Redesigning a minibinder against a MarR family regulator

The starting design is a helical minibinder of 91 residues, modelled against a MarR family transcriptional regulator from Comamonadaceae. The target sequence may represent just one domain of that protein. Every structure and outcome here is computed, and none comes from an assay.

Target: MPMDFLWRIEDQAFPLTVTDPVDIRNAAVLVAAGLVEAELPNESDASERPGVVLCITPLGRAALKRMRDKPA

Starting design: MASNARASSAAGRRRNRRLTRREVRRYKRRADRRIRELARRDRSPEAIAAYDWAFDRWREIAEQAETDPDFIQGIFLRRLDAVLIIVRSAQ

Co-folded model of the target and the binder:
Amino acid sequence: MPMDFLWRIEDQAFPLTVTDPVDIRNAAVLVAAGLVEAELPNESDASERPGVVLCITPLGRAALKRMRDKPA
Amino acid sequence: MASNARASSAAGRRRNRRLTRREVRRYKRRADRRIRELARRDRSPEAIAAYDWAFDRWREIAEQAETDPDFIQGIFLRRLDAVLIIVRSAQ
Repeated sequence: MPMDFLWRIEDQAFPLTVTDPVDIRNAAVLVAAGLVEAELPNESDASERPGVVLCITPLGRAALKRMRDKPA
Repeated sequence: MASNARASSAAGRRRNRRLTRREVRRYKRRADRRIRELARRDRSPEAIAAYDWAFDRWREIAEQAETDPDFIQGIFLRRLDAVLIIVRSAQ
């Protein structure tokens, strides 16, 4: 799930290597939405090559705050 | 190995053109409607936060399409689809 992945990497050091194909797919969605910057393999290569998340964008930081801070 | 080049070429040509203002408004209207449909079905606090985020993000994407000369159709549609994927996964 893209937002779960974003939450997991929120406090990590960048650049961050990503090897799990599911994580690479989630990162690709976040890149397309403008929430992270990353260098990712094509979908056909995702199981064979790692990706690298370069940073979480200001929009990504705002999305994390907005969705995390909502009270039940 | 190179057998998919023709399909890639056709898809690339369609995604490489800019959208008209009418097309951007049409896609934004359709996107807003899809979020409202989801909001009728799931009213949890987590889902509501995702819907509110999605409305704001789509507004920003539409504004970017109006101002950025490099914001071609393929980028616009991929970004709209990514917003929908994120919202649906928050449910």

The binder sits on the target through its third and fourth helices. On helix 3, Trp53 lies against the target's Leu35, Ala63 and Met67, and Ala50 also meets Met67. The binder's Asp56 forms a salt bridge with target Arg66, and its Arg57 hydrogen bonds to the backbone of target Ala33. On helix 4, Arg78 and Arg79 rest on the target's Ala32, while Ala82 covers Val29, Ala32 and Ala33. Farther along, the binder's Ile85 and Ile86 both meet target Pro2 and Val29, Ile86 also reaches Met3, and Ser89 touches Met1.

All substitutions are in the binder. Each mutant is built from and compared with the reference, meaning the best design so far, which is initially the starting design.

Mutant 1. Is p.Pro45Val likely to be harmful to binding? Prediction: Yes, likely very harmful. Pro45, on helix 3, has no steady contact with the target, yet with valine there the binder cannot be placed with confidence. Lost contacts do not explain this. Proline often suits the beginning of a helix, so the effect may lie in the binder's own shape. The starting design remains the reference.

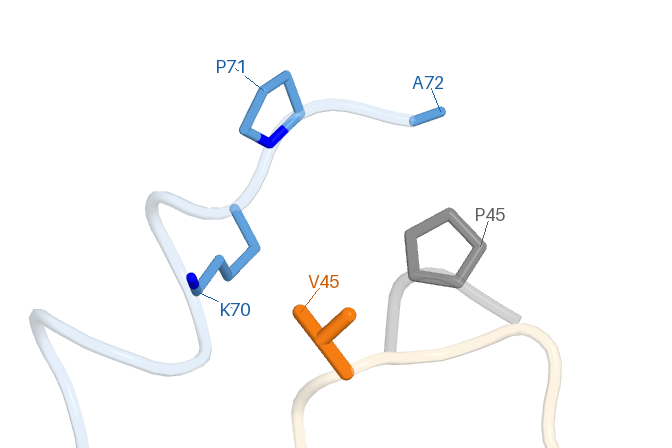
The p.Pro45Val mutant is laid onto the earlier pose near target Lys70, Pro71 and Ala72, with the old side chain gray, the new one orange and target residues blue. These views use one predicted model apiece and draw its polar contacts as dashes; the text follows the consensus of the predictions, so the two can differ.

Mutant 2. Evaluate p.Trp53Leu/p.Arg57Tyr: better binder, worse binder, or equivalent? Prediction: Worse binder. In the reference, Trp53 spreads across the target's Leu35, Ala63 and Met67, and Arg57 bonds to the backbone of target Ala33. The mutant has no reliable pose. Leucine may be too small to cover the nonpolar patch that tryptophan does, although this pair of helix 3 substitutions cannot show which is responsible. Neither is kept.

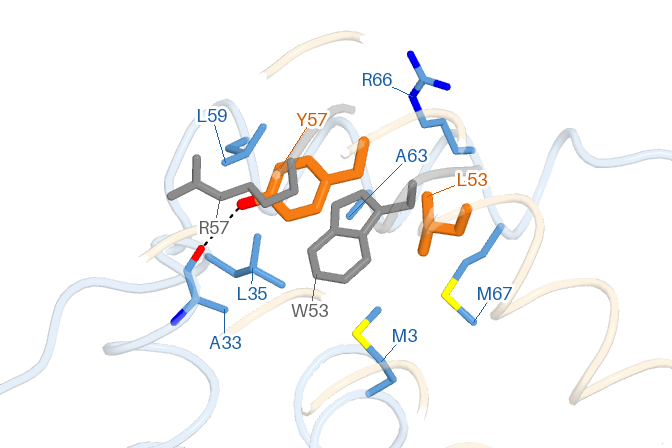
The p.Trp53Leu/p.Arg57Tyr substitutions are shown with target residues including Ala33, Leu35, Ala63 and Met67.

Mutant 3. Is there any binding benefit from p.Ile86Phe? Prediction: None. It is a serious liability. Ile86, on helix 4, nestles against the target's Pro2, Met3 and Val29, and with phenylalanine the model finds no convincing arrangement of the two proteins. Both side chains are hydrophobic, which suggests a problem of shape: a broad, rigid ring may not fit where the compact isoleucine does. Ile86 stays.

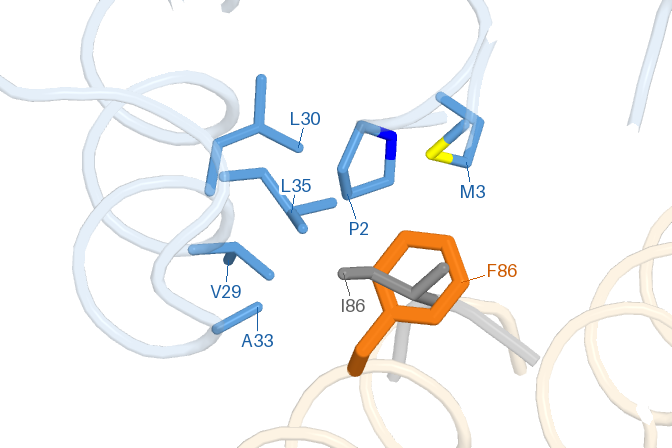
The p.Ile86Phe substitution is shown among target Pro2, Met3, Val29, Leu30, Ala33 and Leu35.

Mutant 4. True or false: p.Asp56Pro/p.Arg79Glu would boost the binder's affinity for the target. Prediction: False; affinity goes down sharply. The substitutions remove Asp56, the salt bridge partner of target Arg66, and Arg79, which rests on target Ala32. No trustworthy pose results. Proline cannot pair with arginine and also tends to break a helix from within, but the charge reversal at position 79 on helix 4 may contribute too. The reference is unchanged.

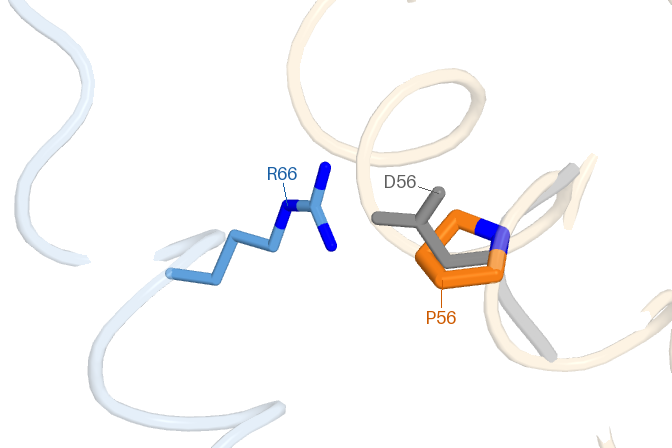
The p.Asp56Pro substitution is shown beside target Arg66, with the mutant laid onto the earlier pose.

Mutant 5. Suppose p.Glu46Arg/p.Ile85Glu were present. Would this binder become a poorer binder of the target? Prediction: No, a better one. On helix 3, Glu46 has no lasting target contact, whereas Arg46 lies against the target's Trp7. On helix 4, Glu85 keeps the contacts that isoleucine makes with target Pro2 and Val29 and adds a salt bridge to Arg25. Glutamate seems well suited to this spot, offering a carbon stem to the nonpolar residues and a negative tip to the arginine. Either substitution could account for the gain, and both enter the new reference.

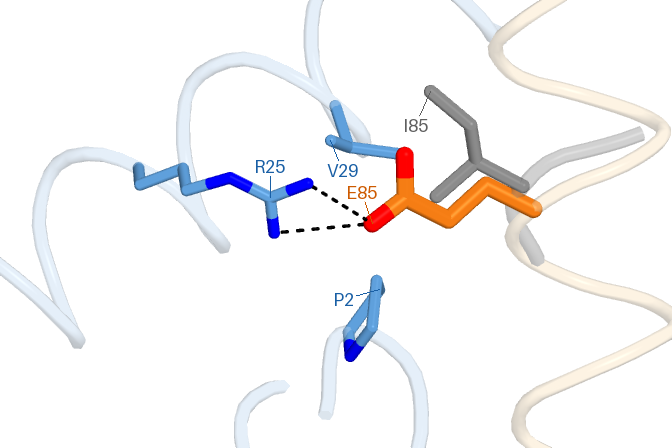
The p.Ile85Glu substitution is shown with target Pro2, Arg25 and Val29.

Mutant 6. Is p.Asp52Ser/p.Asp56Ile/p.Glu85Arg likely to be harmful to binding? Prediction: Yes, likely severely harmful. In the reference, Asp52 only grazes target Arg66, but Asp56 forms a salt bridge with it and Glu85 forms another with target Arg25. The mutant gives up all of these acids, puts a positive charge where Glu85 faces Arg25, and cannot be positioned reliably. Lost charge pairing is a reasonable explanation, though the blame cannot be divided. The mutant is discarded.

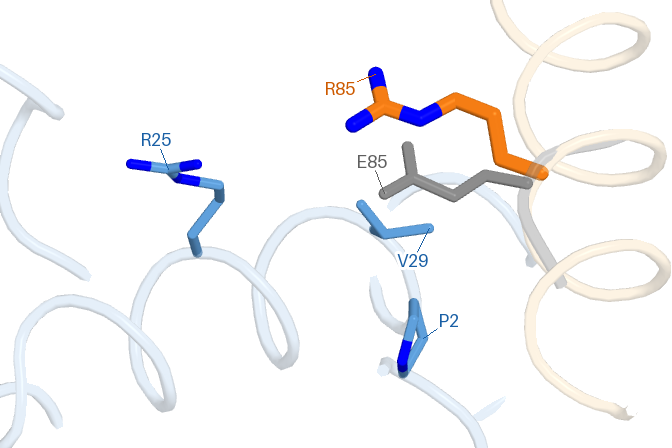
The p.Glu85Arg substitution is shown with target Pro2, Arg25 and Val29.

Mutant 7. Evaluate p.Ala90Glu: better binder, worse binder, or equivalent? Prediction: Better binder. Ala90, at the end of helix 4, hardly reaches the target's Met67, while the longer glutamate settles against target Met3. Nearby contacts shift as well: the binder's Ile86 picks up target Pro2 as Glu85 lets it go, and Ser89 loses a hydrogen bond to the backbone of target Met3. The gain may owe more to reach than to charge, since the new contact is one of packing. Glu90 is carried forward.

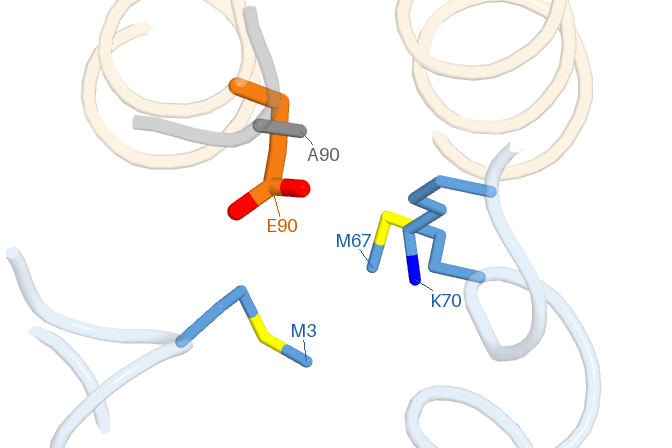
The p.Ala90Glu substitution is shown with target Met3, Met67 and Lys70.

Mutant 8. Does p.Gln64Glu bring any binding benefit? Prediction: None. It is a major liability. Gln64 sits on helix 3 without a consistent target contact, and glutamate is nearly the same shape, yet the mutant's placement becomes uncertain. The contacts offer no explanation for so large an effect. Gln64 stays.

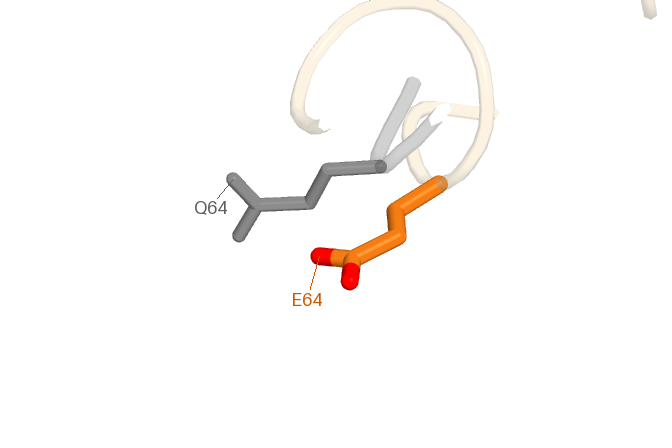
The p.Gln64Glu mutant is laid onto the earlier pose, with no target residue close enough to be drawn.

Mutant 9. True or false: p.Tyr51Val would boost the binder's affinity for the target. Prediction: False; affinity falls a long way. Tyr51, also on helix 3, has no steady hold on the target, but the valine mutant lacks a dependable pose. The interface does not account for this. Perhaps the large ring supports the binder's own fold in a way that a small, branched side chain cannot. Tyr51 stays.

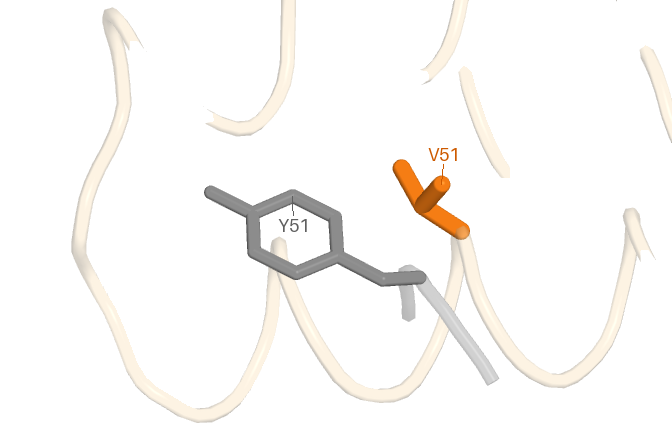
The p.Tyr51Val mutant is laid onto the earlier pose, with no target residue near enough to appear.

Mutant 10. Suppose p.Asp52Ser/p.Glu60Gln were present. Would this binder become a poorer binder of the target? Prediction: No, about as good as before. Where Asp52 just brushes target Arg66, Ser52 makes hydrogen bonds with it, including through backbone atoms. Farther along helix 3, Gln60 skims target Leu59 as lightly as Glu60 does. New hydrogen bonds evidently need not improve a design, perhaps because exposed polar groups are already well served by water. Neither substitution is adopted.

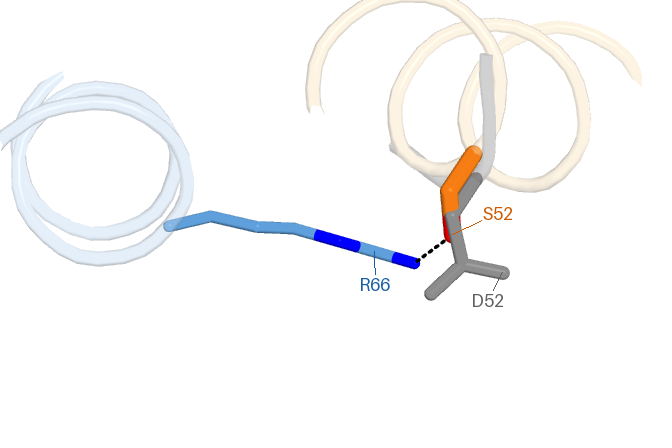
The p.Asp52Ser substitution is shown beside target Arg66.

Mutant 11. Is p.Arg57Tyr/p.Glu60Asp/p.Glu90Arg likely to be harmful to binding? Prediction: No, likely beneficial. In the current reference, Arg57 leans on target Leu59; Tyr57 instead hydrogen bonds to the backbone of target Ala33. The shorter Asp60 gives up a faint contact with Leu59. Arg90 retains the contact with target Met3 and extends to Trp7 and Met67, also bonding to the Met67 backbone and forming a salt bridge with target Asp69. Meanwhile, the binder's Arg78 leaves target Ala32. The wider reach at position 90 and the bond from Tyr57 are both plausible contributors, but this mutant cannot separate them. All three substitutions pass into the reference.

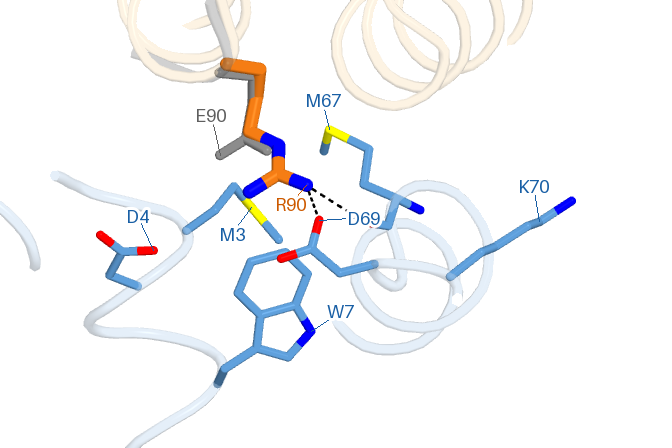
The p.Glu90Arg substitution is shown with target Met3, Asp4, Trp7, Met67, Asp69 and Lys70.

Mutant 12. Evaluate p.Tyr51Val/p.Asp52Ser: better binder, worse binder, or equivalent? Prediction: Much worse binder. Tyr51 has no regular target contact and Asp52 only a glancing one with target Arg66, yet the mutant cannot be placed convincingly. Val51 is the likelier cause, because it does comparable harm alone in mutant 9, while Ser52 is tolerated in mutant 10. The reference stands.

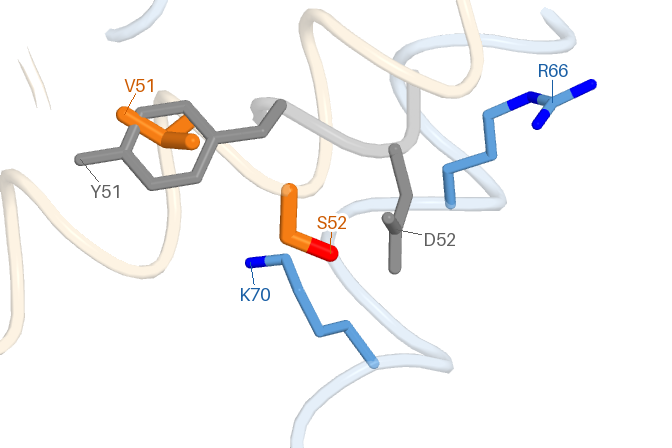
The p.Tyr51Val/p.Asp52Ser substitutions are shown with target Arg66 and Lys70.

Mutant 13. Is there any binding benefit from p.Leu77Glu? Prediction: Yes, a benefit is expected. Neither leucine nor glutamate at this helix 4 position has a steady target contact. Elsewhere, however, the salt bridge between binder Glu85 and target Arg25, which has lapsed in the reference, returns. The substitution may subtly alter how helix 4 sits, though the contacts do not show how. This mutant becomes the reference.

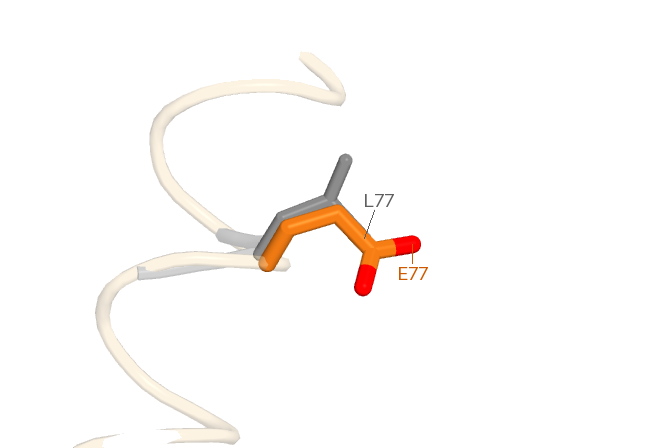
The p.Leu77Glu substitution is shown, with no target residue close enough to be drawn.

Mutant 14. True or false: p.Arg90Glu would boost the binder's affinity for the target. Prediction: False; affinity goes down. Arg90 spans the target's Met3, Trp7 and Met67, whereas Glu90 reaches only Met3. The binder's Tyr57 also loses its packing against target Ala33. A new salt bridge from binder Arg46 to target Asp4 and a new contact from binder Arg79 to Ala33 do not make up the difference. Together with mutant 7, this suggests that reach matters at position 90, with glutamate ahead of alanine and arginine ahead of glutamate. Arg90 stays.

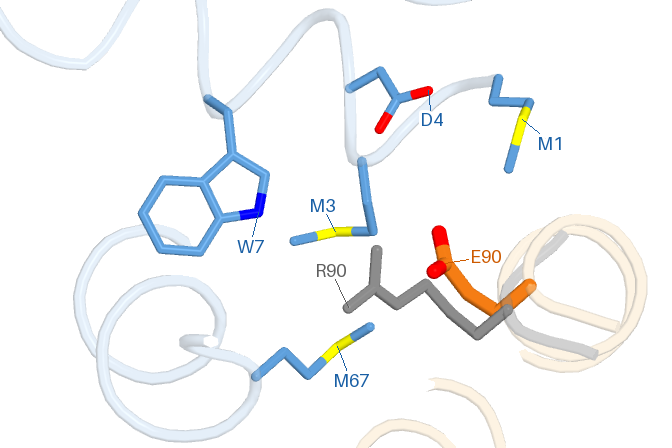
The p.Arg90Glu substitution is shown with target Met1, Met3, Asp4, Trp7 and Met67.

Mutant 15. Suppose p.Tyr57Arg/p.Arg90Glu were present. Would this binder become a poorer binder of the target? Prediction: Yes, a far poorer one. In the reference, Tyr57 lies against target Ala33 and Leu59 and bonds to the Ala33 backbone, while Arg90 covers target Met3, Trp7 and Met67. With both replaced, no credible pose remains. The loss is larger than with Glu90 alone, which suggests that Tyr57 makes its own contribution. Both substitutions are rejected.

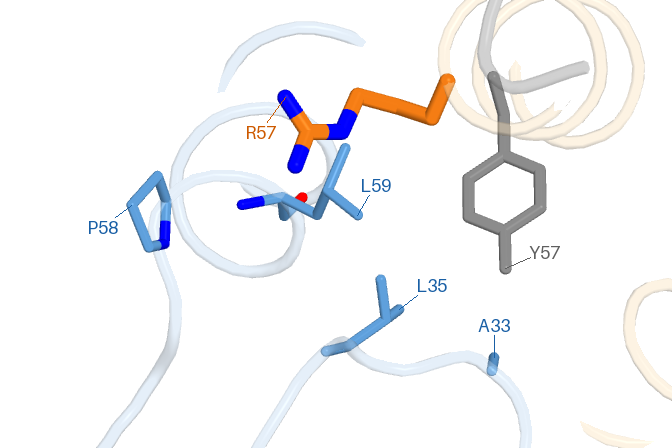
The p.Tyr57Arg substitution is shown with target Ala33, Leu35, Pro58 and Leu59, with the mutant laid onto the earlier pose.

Mutant 16. Is p.Tyr57Arg alone likely to be harmful to binding? Prediction: Yes, likely very harmful. Tyrosine's close packing on target Ala33 and Leu59 dwindles to a light touch with arginine, and the hydrogen bond to the Ala33 backbone disappears. This single substitution isolates the value of Tyr57 in the reference. A rigid ring probably fits this nonpolar spot better than a flexible, charged chain. Tyr57 stays.

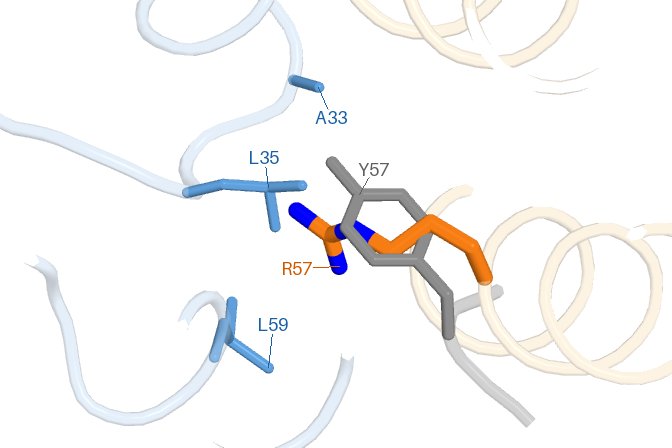
The p.Tyr57Arg substitution is shown with target Ala33, Leu35 and Leu59.

Mutant 17. Evaluate p.Ala7Pro/p.Asp52Ser/p.Tyr57Arg: better binder, worse binder, or equivalent? Prediction: Much worse binder. Binder position 7 lies in a loop and has no stable target contact as either residue. Ser52 hydrogen bonds to target Arg66, which Asp52 does not steadily touch in this reference, and the binder's Ser89 gains a contact with target Met1. This time Arg57 does bond to the backbone of target Ala33, but it lacks tyrosine's packing on Ala33 and Leu59. The bond alone therefore seems insufficient, although effects of the other substitutions cannot be excluded. Nothing is carried forward.

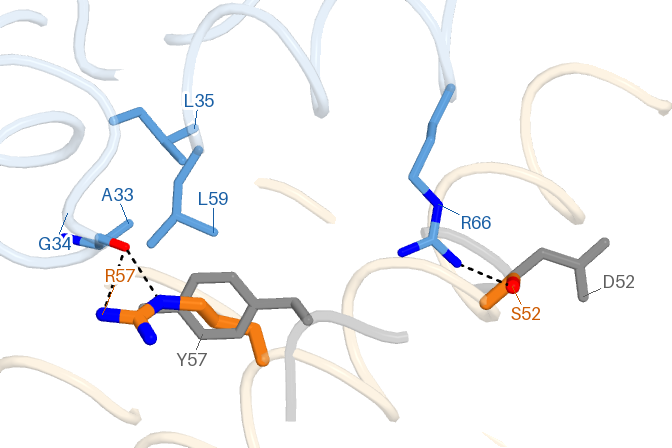
The p.Tyr57Arg and p.Asp52Ser substitutions are shown with target Ala33, Gly34, Leu35, Leu59 and Arg66.

Mutant 18. Does p.Ile48Glu offer any binding benefit? Prediction: None. It is a heavy liability. Position 48, on helix 3, makes no steady target contact before or after. Even so, the binder's Tyr57 loses its packing on target Ala33, and its Arg90 loses target Met67. Replacing a hydrophobic side chain with a charged one may disturb the way the helices are held, loosening contacts some distance away. Ile48 stays.

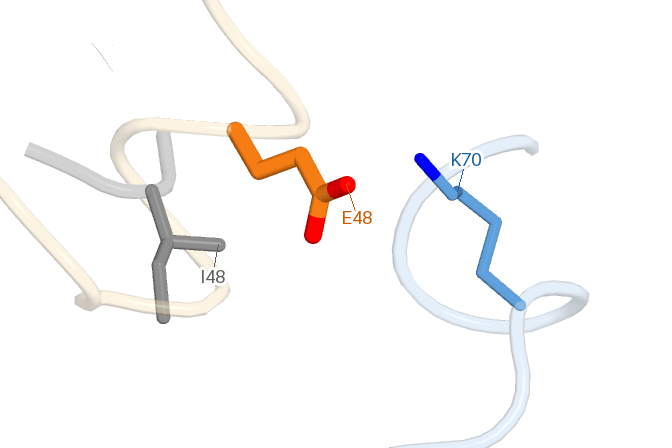
The p.Ile48Glu substitution is shown near target Lys70, with the old binder laid onto the new pose.

Mutant 19. True or false: p.Tyr57Phe would boost the binder's affinity for the target. Prediction: False; affinity drops steeply. Phenylalanine keeps the ring that rests on target Ala33 and Leu59 but lacks the hydroxyl that can bond to the Ala33 backbone, and the model no longer settles on a reliable pose. Read alongside the arginine mutants, this implies that position 57 needs ring and hydrogen bond donor together. The reference is retained.

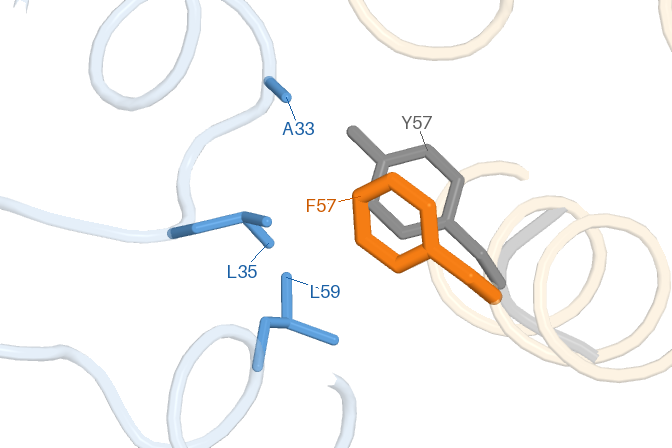
The p.Tyr57Phe mutant is laid onto the earlier pose beside target Ala33, Leu35 and Leu59.

The best design overall is mutant 13, which differs from the start by p.Glu46Arg/p.Arg57Tyr/p.Glu60Asp/p.Leu77Glu/p.Ile85Glu/p.Ala90Arg. It is predicted to be a far better binder than the starting design, and its interface is modelled with confidence.

Final design: MASNARASSAAGRRRNRRLTRREVRRYKRRADRRIRELARRDRSPRAIAAYDWAFDYWRDIAEQAETDPDFIQGIFERRLDAVLEIVRSRQ

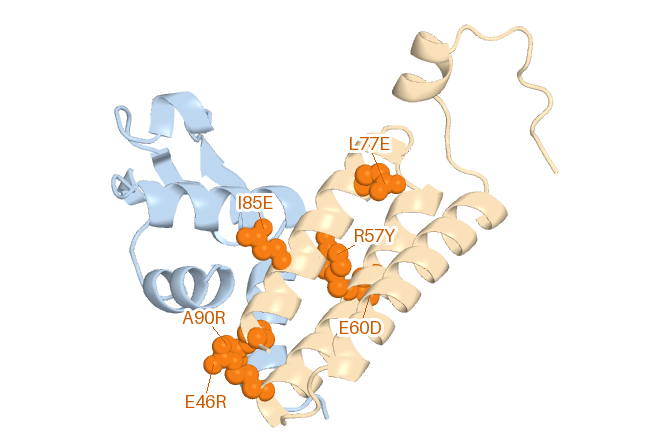
The whole final complex is shown with the target pale blue, the binder pale orange and the side chains that differ from the start as orange spheres.

For this target, the predictions favor close nonpolar packing supported by well-placed polar groups. On binder helix 3, they favor a large aromatic Trp53 over the target's Leu35, Ala63, Arg66 and Met67, and an acidic Asp56 paired with Arg66, although neither position is tested alone. The clearest preference is for tyrosine at 57, with its ring on target Ala33 and Leu59 and its hydroxyl available to the Ala33 backbone.

On helix 4, the favored design keeps a small Ala82 against target Val29, Ala32 and Ala33, a position that is never varied. It has an acidic Glu85 opposite target Arg25, a compact hydrophobic Ile86 against target Pro2, Met3 and Val29, and a long Arg90 across target Met3, Trp7 and Met67.

The predictions argue against arginine or phenylalanine at binder position 57, phenylalanine at 86 and a shorter side chain at 90. Combinations that remove the acids facing the target's arginines also fare badly. Positions with no steady target contact deserve care too: glutamate is favored at 77, but the substitutions tried at Pro45, Ile48, Tyr51 and Gln64 each bring a large predicted loss.